# An antibody Fv against a TonB C-terminal domain-containing protein

The starting design was an antibody Fv lying across a helix, a strand and neighbouring loops of a TonB C-terminal domain-containing protein from unclassified Candidatus Hydrogenedentes. Every structure here was predicted and every binding outcome inferred from those models, with nothing measured.

Target: MARTPVRAERSEAKIVERLPTELDVWGSLVQRKVERLWVVPGGIALDAEETTAEVSFVVDRDGNLVGDPIIIKHASDLRLGESGLRAILLAAPFPPLPESFARSQQRVVYGFSLHR

Starting design: VH: QVQLVQSGGEVKKPGASVKVSCKASGYAFLNYGISWVRQAPGQGLEWMGWINGYSGSTNYEQKFQGRVTMTTDTSTGTAYMELRSLTSDDTAVYYCARWLILGSSGSTSSIMTVWGQGTTVTVSS VL: DIQLTQSPDSLAVSLGERATINCKSSQSLLNSDDKLNILAWYQQKPGQPPKLLIYWASKRRSGVPDRFSGSGSGTDFTLTISSLQAEDVAVYYCQQSLSLPPTFGGGTKVDIK

Predicted complex (target, then binder):
């Protein structure tokens, strides 16, 4: 007998670590790109109100990933973080950092959540 | 910085065993798998097996089934590969490599992004 | 098991010229779930471990120079070095990871002509 899939009522993918204010528009562009590419895994058990995985990555001035993204927080089902990592890899390269931004690189922490 | 550092080279006699260590750093060890790949002198790459860093589950290539054991020590972030009943055909450089995580499929997770420096095992009488 | 056949076994290319390496799979490497071809390319220089260049057939790993590109789908794949540099002298391997066991091609040695 096939297992009944667990139903999430809401999914959300967003930047969860505050960015410098100069990056507000840039952050919105990043979120739009990642949201289009995130395939939400089905069948994840929701034994709490919320389950979240987090992926950390670094972007250079041209929008390229610096090194590999890292899952820094897993949900109880590992497939959530893996789906997020895949979305980040597919989304790269990101939009370039604004020319006015002083740093050459920016760390991003991205959350991938399912809610009841 | 993600890094895999392997134990030093070894010289063994036929019939002996070898255990190679692979110390991981710079990432959450439990989040990734480790593959072991060997390369005989002048030859190509040969996948030996993998171990899931979280569950400890293993998958061995058929020719090594029964001779190889892959384990982890999660407290130190170290993977181990033990190969028993060595013959001269086992002379090779042995590599560990961390996976690129791609969904829940075990095979797609075994693309190897970071490699250890290699451990030379020489089996001679 | 899925067999990968690389061609040629070796090639020599003048500096600045294009090098083309082929990898043919005995079965399609297309993952139907996400439509990605689960094929990787590695570079191995003498005395060094392999280095991942390309995954999913065409996705260049961060830090890999733009002169490296991957293409192809299904059973036929190509690694192209658009302008060969001296540091590109190496053996190149394709690897499938669609099904167990993961398998490698036999390698292609690239030298300067």
């Amino acid at each position: 007998m096939a297992r009944t899939p667990v139903r999430a009522e809401r999914s959300e993918a967003k930047i969860v670590e505050r960015l410098p204010t100069e990056l507000d528009v840039w952050g919105s562009l990043v979120q739009r790109k990642v949201e289009r590419l995130w395939v939400v895994p089905g069948g994840i058990a929701l034994d709490a109100e919320e389950t979240t995985a987090e992926v950390s990555f670094v972007v250079d001035r041209d929008g390229n990933l610096v090194g590999d993204p890292i899952i820094i927080k897993h949900a109880s089902d590992l497939r959530l973080g893996e789906s997020g990592l895949r979305a980040i890899l597919l989304a790269a390269p990101f939009p370039p950092l604004p020319e006015s931004f002083a740093r050459s690189q920016q760390r991003v922490v991205y959350g991938f959540s399912l809610h009841r | 910085q993600v890094q895999l550092v392997q134990s030093g080279g070894e010289v063994k006699k036929p019939g002996a065993s070898v255990k190679v260590s692979c110390k991981a750093s710079g990432y959450a060890f439990l989040n990734y798998g480790i593959s072991w790949v060997r390369q005989a002198p002048g030859q190509g790459l040969e996948w030996m097996g993998w171990i899931n860093g979280y569950s400890g589950s293993t998958n061995y290539e058929q020719k090594f089934q029964g001779r190889v054991t892959m384990t982890t020590d999660t407290s130190t972030g170290t993977a181990y590969m033990e190969l028993r009943s060595l013959t001269s055909d086992d002379t090779a450089v042995y590599y560990c490599a961390r996976w690129l995580i791609l969904g829940s499929s075990g095979s797609t997770s075994s693309i190897m992004t970071v490699w250890g420096q290699g451990t030379t095992v020489t089996v001679s009488s | 098991d899925i067999q990968l056949t690389q061609s040629p076994d070796s090639l020599a290319v003048s500096l600045g010229e294009r090098a083309t390496i082929n990898c043919k799979s005995s079965q399609s490497l297309l993952n139907s779930d996400d439509k990605l071809n689960i094929l990787a390319w590695y570079q191995q220089k003498p005395g060094q471990p392999p280095k991942l260049l390309i995954y999913w057939a065409s996705k260049r790993r961060s830090g890999v120079p733009d002169r490296f590109s991957g293409s192809g789908s299904g059973t036929d794949f190509t690694l192209t070095i658009s302008s060969l540099q001296a540091e590109d002298v190496a053996v190149y391997y394709c690897q499938q990871s669609l099904s167990l066991p993961p398998t490698f091609g036999g390698g292609t040695k690239v030298d300067i002509k």

HC and LC mark the binder's heavy and light chains, each numbered sequentially; residues without a chain label belong to the target.

Along the target helix, HC I101 lay against E82 and L85, HC L100 against L89, and LC W56 across R86, L89 and L90, while LC D34 paired with R86. HC R98 and LC R61 both formed salt bridges to D68 in a target loop. At the strand, HC N31 hydrogen-bonded to the I71 backbone and to nearby H74.

## CDR-H1 and the edges of the site

The first mutant, HC A28P with HC N31K, was predicted to outperform the starting design. The lysine gave up both hydrogen bonds and only grazed H74, while the proline brushed I70 as well as I71. HC Y32 took over the bond to the I71 backbone, HC L100 settled against D68, and LC Y55 against L89. That wider packing may have outweighed the loss. This mutant became the baseline, the design to build on and compare against.

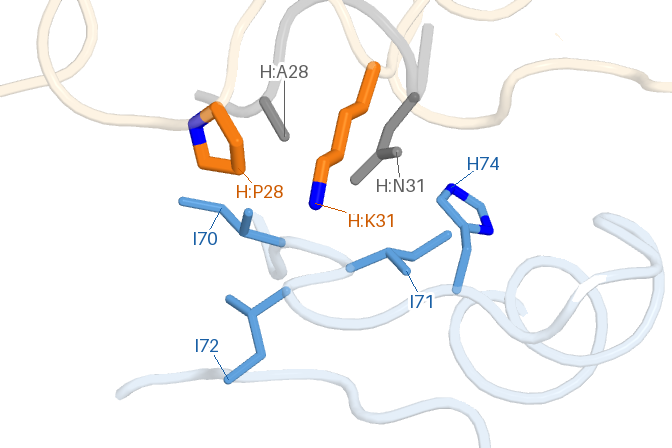
HC N31K and HC A28P beside target I70, I71, I72 and H74, with old side chains gray, new ones orange and target residues blue. Here and below, any dashes link polar atoms that lie close in one sampled model; some don't hold up in repeat predictions, and the text doesn't count them.

With HC Y54F and HC R98Y, modelled binding stayed about level, and the baseline stood. The CDR-H2 phenylalanine reached S76 as well as L78, but the CDR-H3 tyrosine forfeited the bridge to D68. The pose shifted, bringing HC L102 onto R86 and L89 and taking HC I101 off L85, so gains and losses plausibly cancelled.

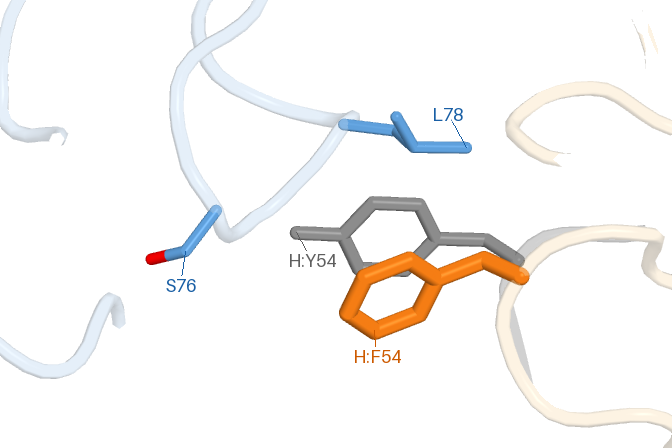
HC Y54F near target S76 and L78, with the old binder laid onto the new pose.

Next came HC Y32F with LC D34T, which improved predicted binding and became the baseline. Losing the tyrosine hydroxyl removed the bond to I71, and HC S104 lost one to E82. In CDR-L1, however, the aspartate had by now only a glancing contact with R86, whereas threonine rested against it. That fit may have helped, though neither edit was tested alone.

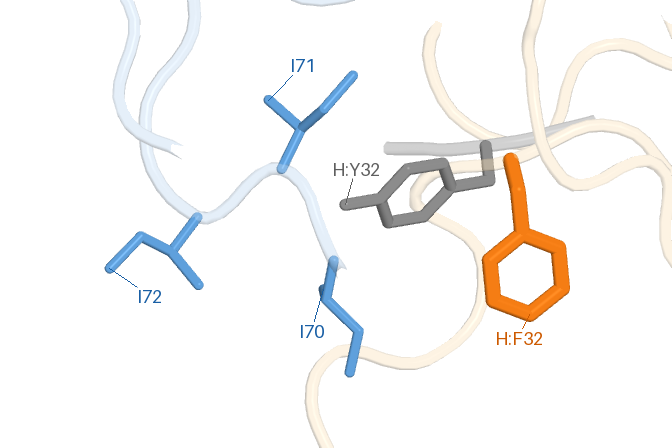
HC Y32F beside target I70, I71 and I72.

Computed engagement was essentially unchanged by HC Y27H with HC P28R, and neither was kept. Both positions let go of the strand, including the proline's contact with I70, suggesting that this end of CDR-H1 bore little load.

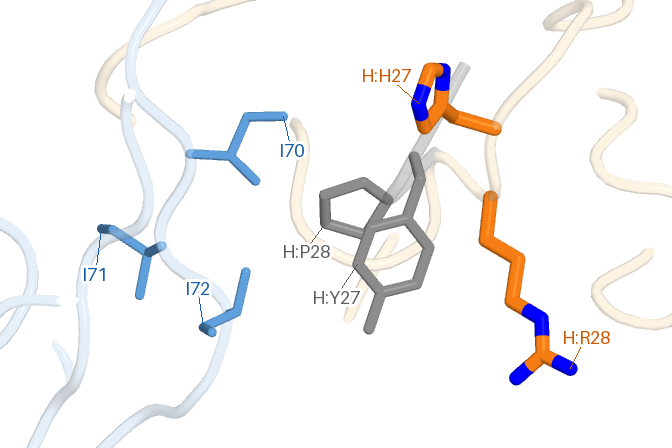
HC P28R and HC Y27H beside target I70, I71 and I72.

## CDR-H3 and the light chain, from the helix to D68

With HC G103L and LC L36Y in place, binding was expected to fall far below the baseline. The glycine had skimmed E82; leucine instead met L78, and the CDR-L1 tyrosine firmed up a light contact with L90. Meanwhile LC K59 lost its hydrogen bond to the L89 backbone. Added bulk may have disturbed the seating, though the contacts hardly explained so large a drop.

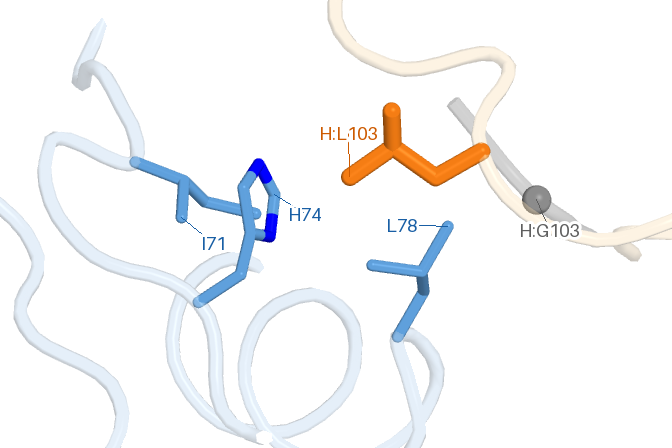
HC G103L with target I71, H74 and L78, the old binder superposed on the new pose.

HC L100K with HC G103S was predicted to underperform the baseline badly, and could not be placed reliably on the target. HC L100 had lain against D68, L85 and L89. Although lysine might pair with the aspartate, burying its charge beside two leucines would probably be costly. The serine's share was unresolved.

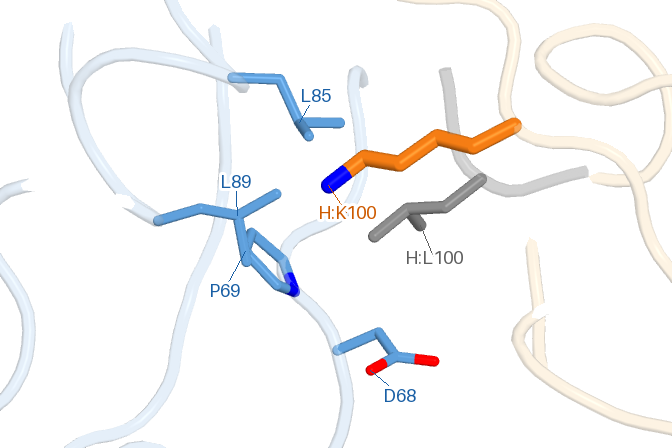
HC L100K among target D68, P69, L85 and L89, the mutant laid onto the earlier pose.

For HC T113Y with LC S62T, predicted binding went sharply down. The CDR-H3 threonine had hydrogen-bonded to D68, and the CDR-L2 serine to the L65 backbone. Both replacements retained a hydroxyl, yet no convincing complex emerged, perhaps because such bonds depend on exact reach and room.

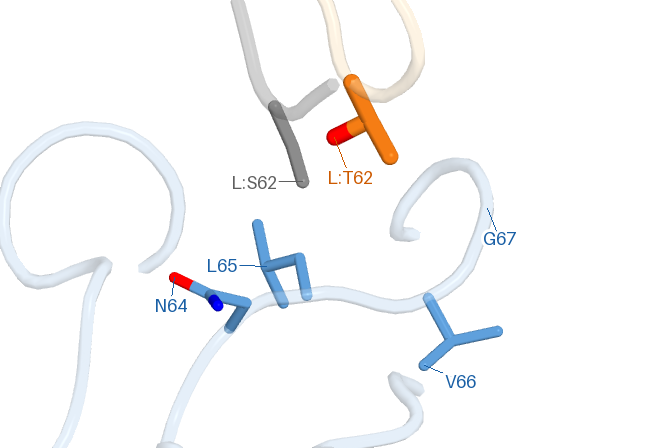
LC S62T beside target N64, L65, V66 and G67.

Then came HC S109N with LC Y55R, which worsened modelled binding. HC position 109 had no lasting contact before or after. The framework arginine still lay against L89, but the LC K59 bond to that residue's backbone disappeared, as did HC Y54's contact with L78. An extra positive charge may have suited this hydrophobic spot less than a ring did.

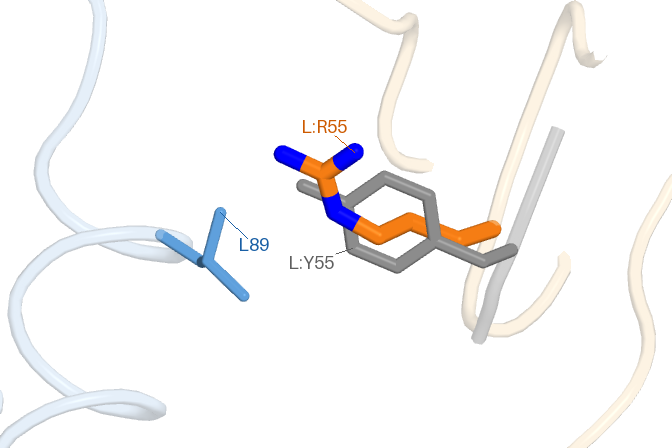
LC Y55R beside target L89.

## The strand and the helix face

Predicted engagement held roughly steady with HC Y27L and HC P28Y, leaving the baseline in place. Leucine still brushed I70, and tyrosine covered it as proline had, again suggesting tolerance at this edge.

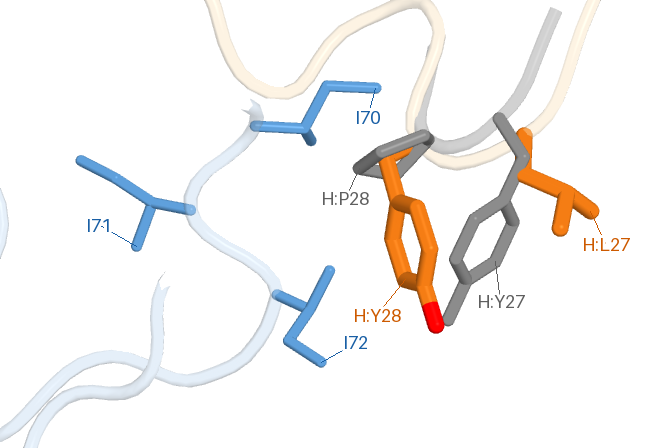
HC Y27L and HC P28Y near target I70, I71 and I72.

Once HC Y27I and HC G103R were introduced, expected binding dropped steeply. Light contacts with the strand and E82 gave way to an uncertain pose, so there was no evidence of an arginine bridge to E82. Since HC position 27 had accepted other side chains, the arginine was the likelier cause.

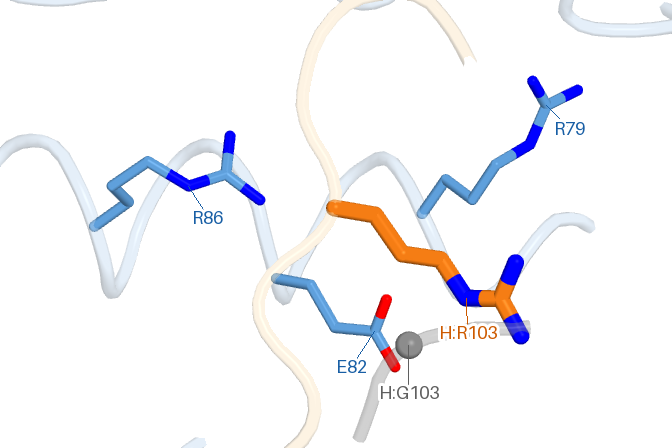
HC G103R with target R79, E82 and R86, the mutant superposed on the earlier pose.

LC T34W with LC W56E fell far short of the baseline in the predictions, with no dependable pose. The threonine had rested on R86, and the CDR-L2 tryptophan had spanned R86, L89 and L90. Glutamate could complement the arginine but would cover the leucines poorly, and a tryptophan on another loop apparently could not compensate.

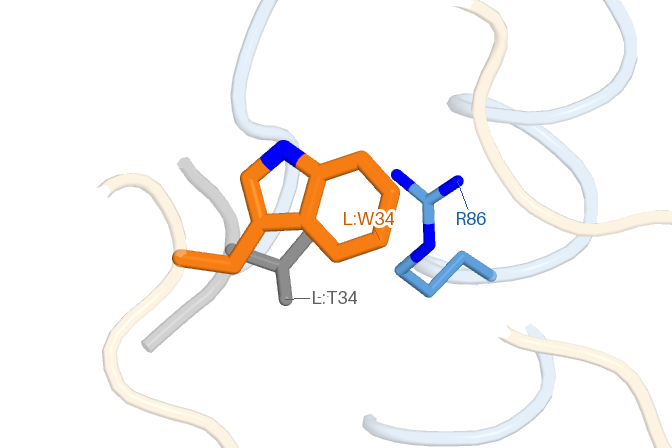
LC T34W beside target R86, the mutant laid onto the earlier pose.

Computed binding went far down with HC L100F and LC R61Q, and the binder's placement became doubtful. Glutamine removed a charge that had paired with D68, while a rigid ring may have fitted poorly where leucine had met D68, L85 and L89. Either might have been enough.

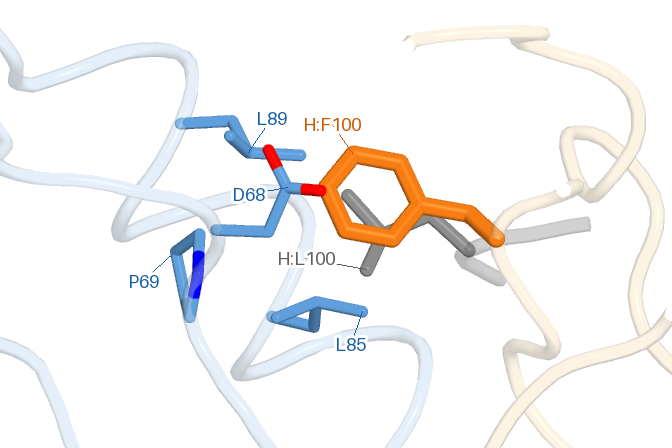
HC L100F among target D68, P69, L85 and L89.

The next pair, HC L102R and HC G103K, greatly weakened predicted binding. Both original residues had grazed E82, yet placing positive charges there yielded no trustworthy complex. Repulsion from nearby R86, or an altered loop shape, could have been responsible.

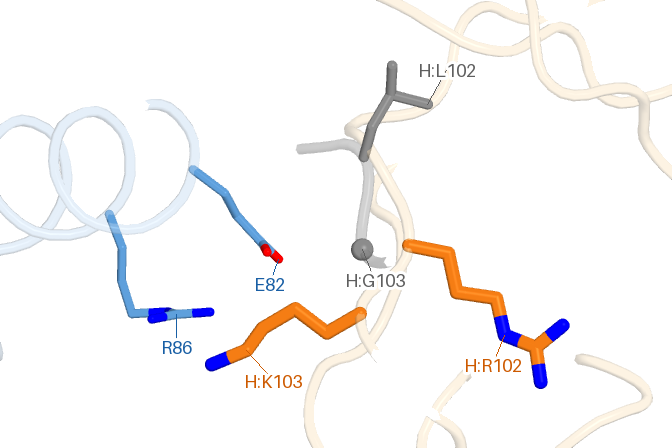
HC L102R and HC G103K near target E82 and R86.

Modelled engagement waned severely with HC G103Y and LC L36V. Tyrosine found no stable partner, and the shorter valine lost touch with R86 while still brushing L90. HC F32 gained contact with I70, but LC K59 again lost its bond to L89, possibly a sign of poorer light-chain seating.

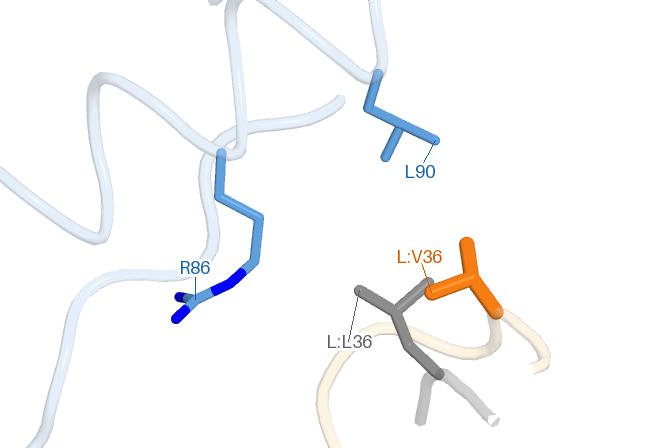
LC L36V near target R86 and L90.

With HC P28L and LC Y55G, binding was expected to decrease greatly, and no reliable pose remained. Proline had covered I70 and tyrosine L89. Given the earlier tolerance at HC position 28, stripping the ring from beside L89 seemed the more probable cause.

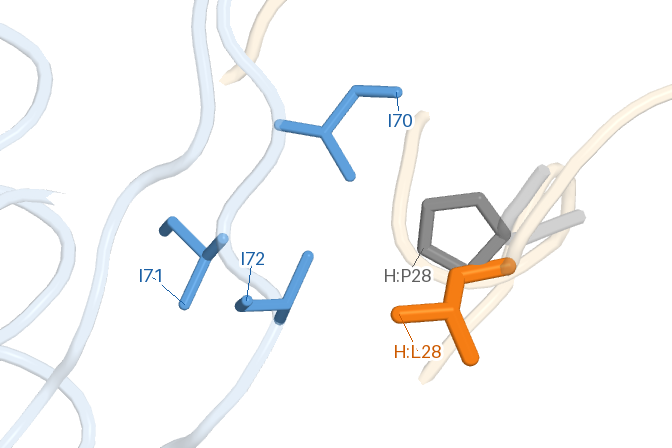
HC P28L beside target I70, I71 and I72.

## The heavy-chain loops near L78, E82 and H74

HC G53P with HC G103N was predicted to outperform the baseline, and replaced it. Asparagine lightly touched L78 as well as E82. The CDR-H2 proline, like the glycine before it, made no persistent contact, and HC Y54 came off L78. These contacts did not explain the gain; proline may have stiffened its loop favorably.

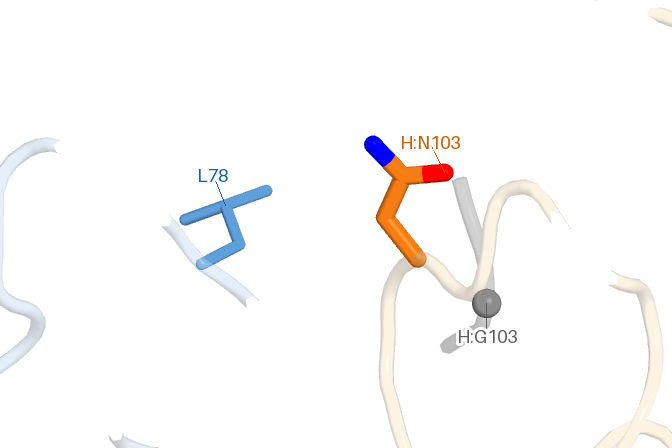
HC G103N near target L78, with the old binder laid onto the new pose.

With HC K31N and HC N103S, predicted binding went down, and neither edit was kept. Asparagine recovered its original bonds to I71 and H74, at the cost of the packing that lysine had by then made with I70. The serine's backbone bonded to E82, as did that of HC S104. Extra hydrogen bonds were therefore no guarantee, perhaps because exposed ones merely replace bonds to water.

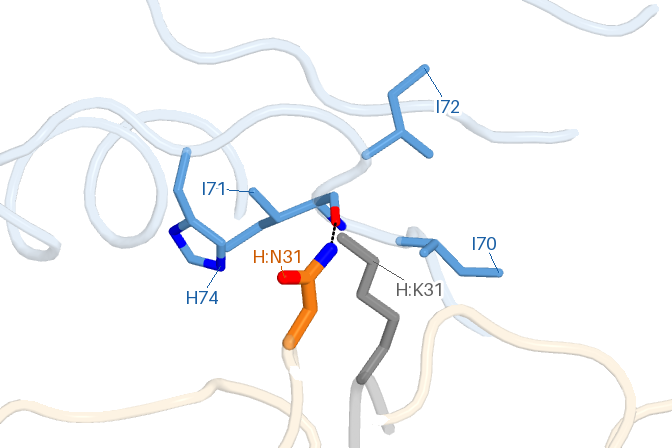
HC K31N beside target I70, I71, I72 and H74.

## The whole interface

The best design carried HC A28P, HC N31K, HC Y32F, HC G53P, HC G103N and LC D34T. It was predicted to bind far better than the start, with moderate confidence in the modelled interface.

Final design: VH: QVQLVQSGGEVKKPGASVKVSCKASGYPFLKFGISWVRQAPGQGLEWMGWINPYSGSTNYEQKFQGRVTMTTDTSTGTAYMELRSLTSDDTAVYYCARWLILNSSGSTSSIMTVWGQGTTVTVSS VL: DIQLTQSPDSLAVSLGERATINCKSSQSLLNSDTKLNILAWYQQKPGQPPKLLIYWASKRRSGVPDRFSGSGSGTDFTLTISSLQAEDVAVYYCQQSLSLPPTFGGGTKVDIK

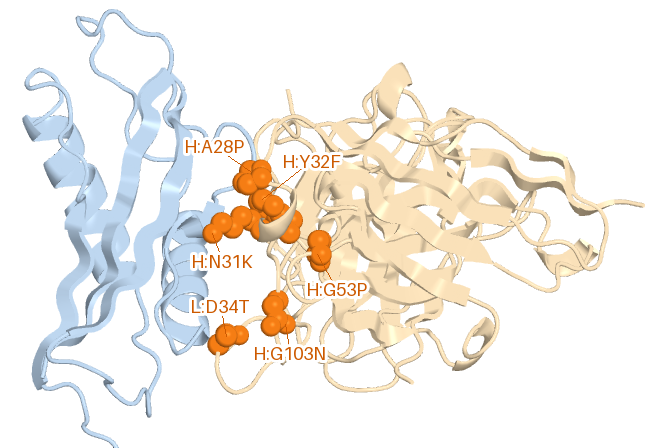
The final complex, with the target pale blue, the binder pale orange and side chains that differ from the start as orange spheres.

The predictions favored hydrophobic cover for target L85, L89 and L90, from aliphatic HC L100 and HC I101 and aromatic LC W56, probably supported by LC Y55. Around D68 they favored positive HC R98 and LC R61 with the small hydroxyl side chain of HC T113, although one shifted pose managed without HC R98. LC K59 and LC S62 supplied hydrogen bonds to the target backbone, and compact LC T34 sat against R86. At the strand, the preferred design surrounded I70 with HC P28, HC K31 and HC F32, while HC positions 27 and 28 appeared forgiving.

Because the edits came in pairs, the cautions remained inferences. The predictions argued against charge or a ring at HC position 100, removing the aromatics at LC positions 55 and 56, and enlarging HC T113 or LC S62. At HC position 103, asparagine belonged to the best design, whereas every mutant with a bulky or positive side chain there was predicted to bind far worse.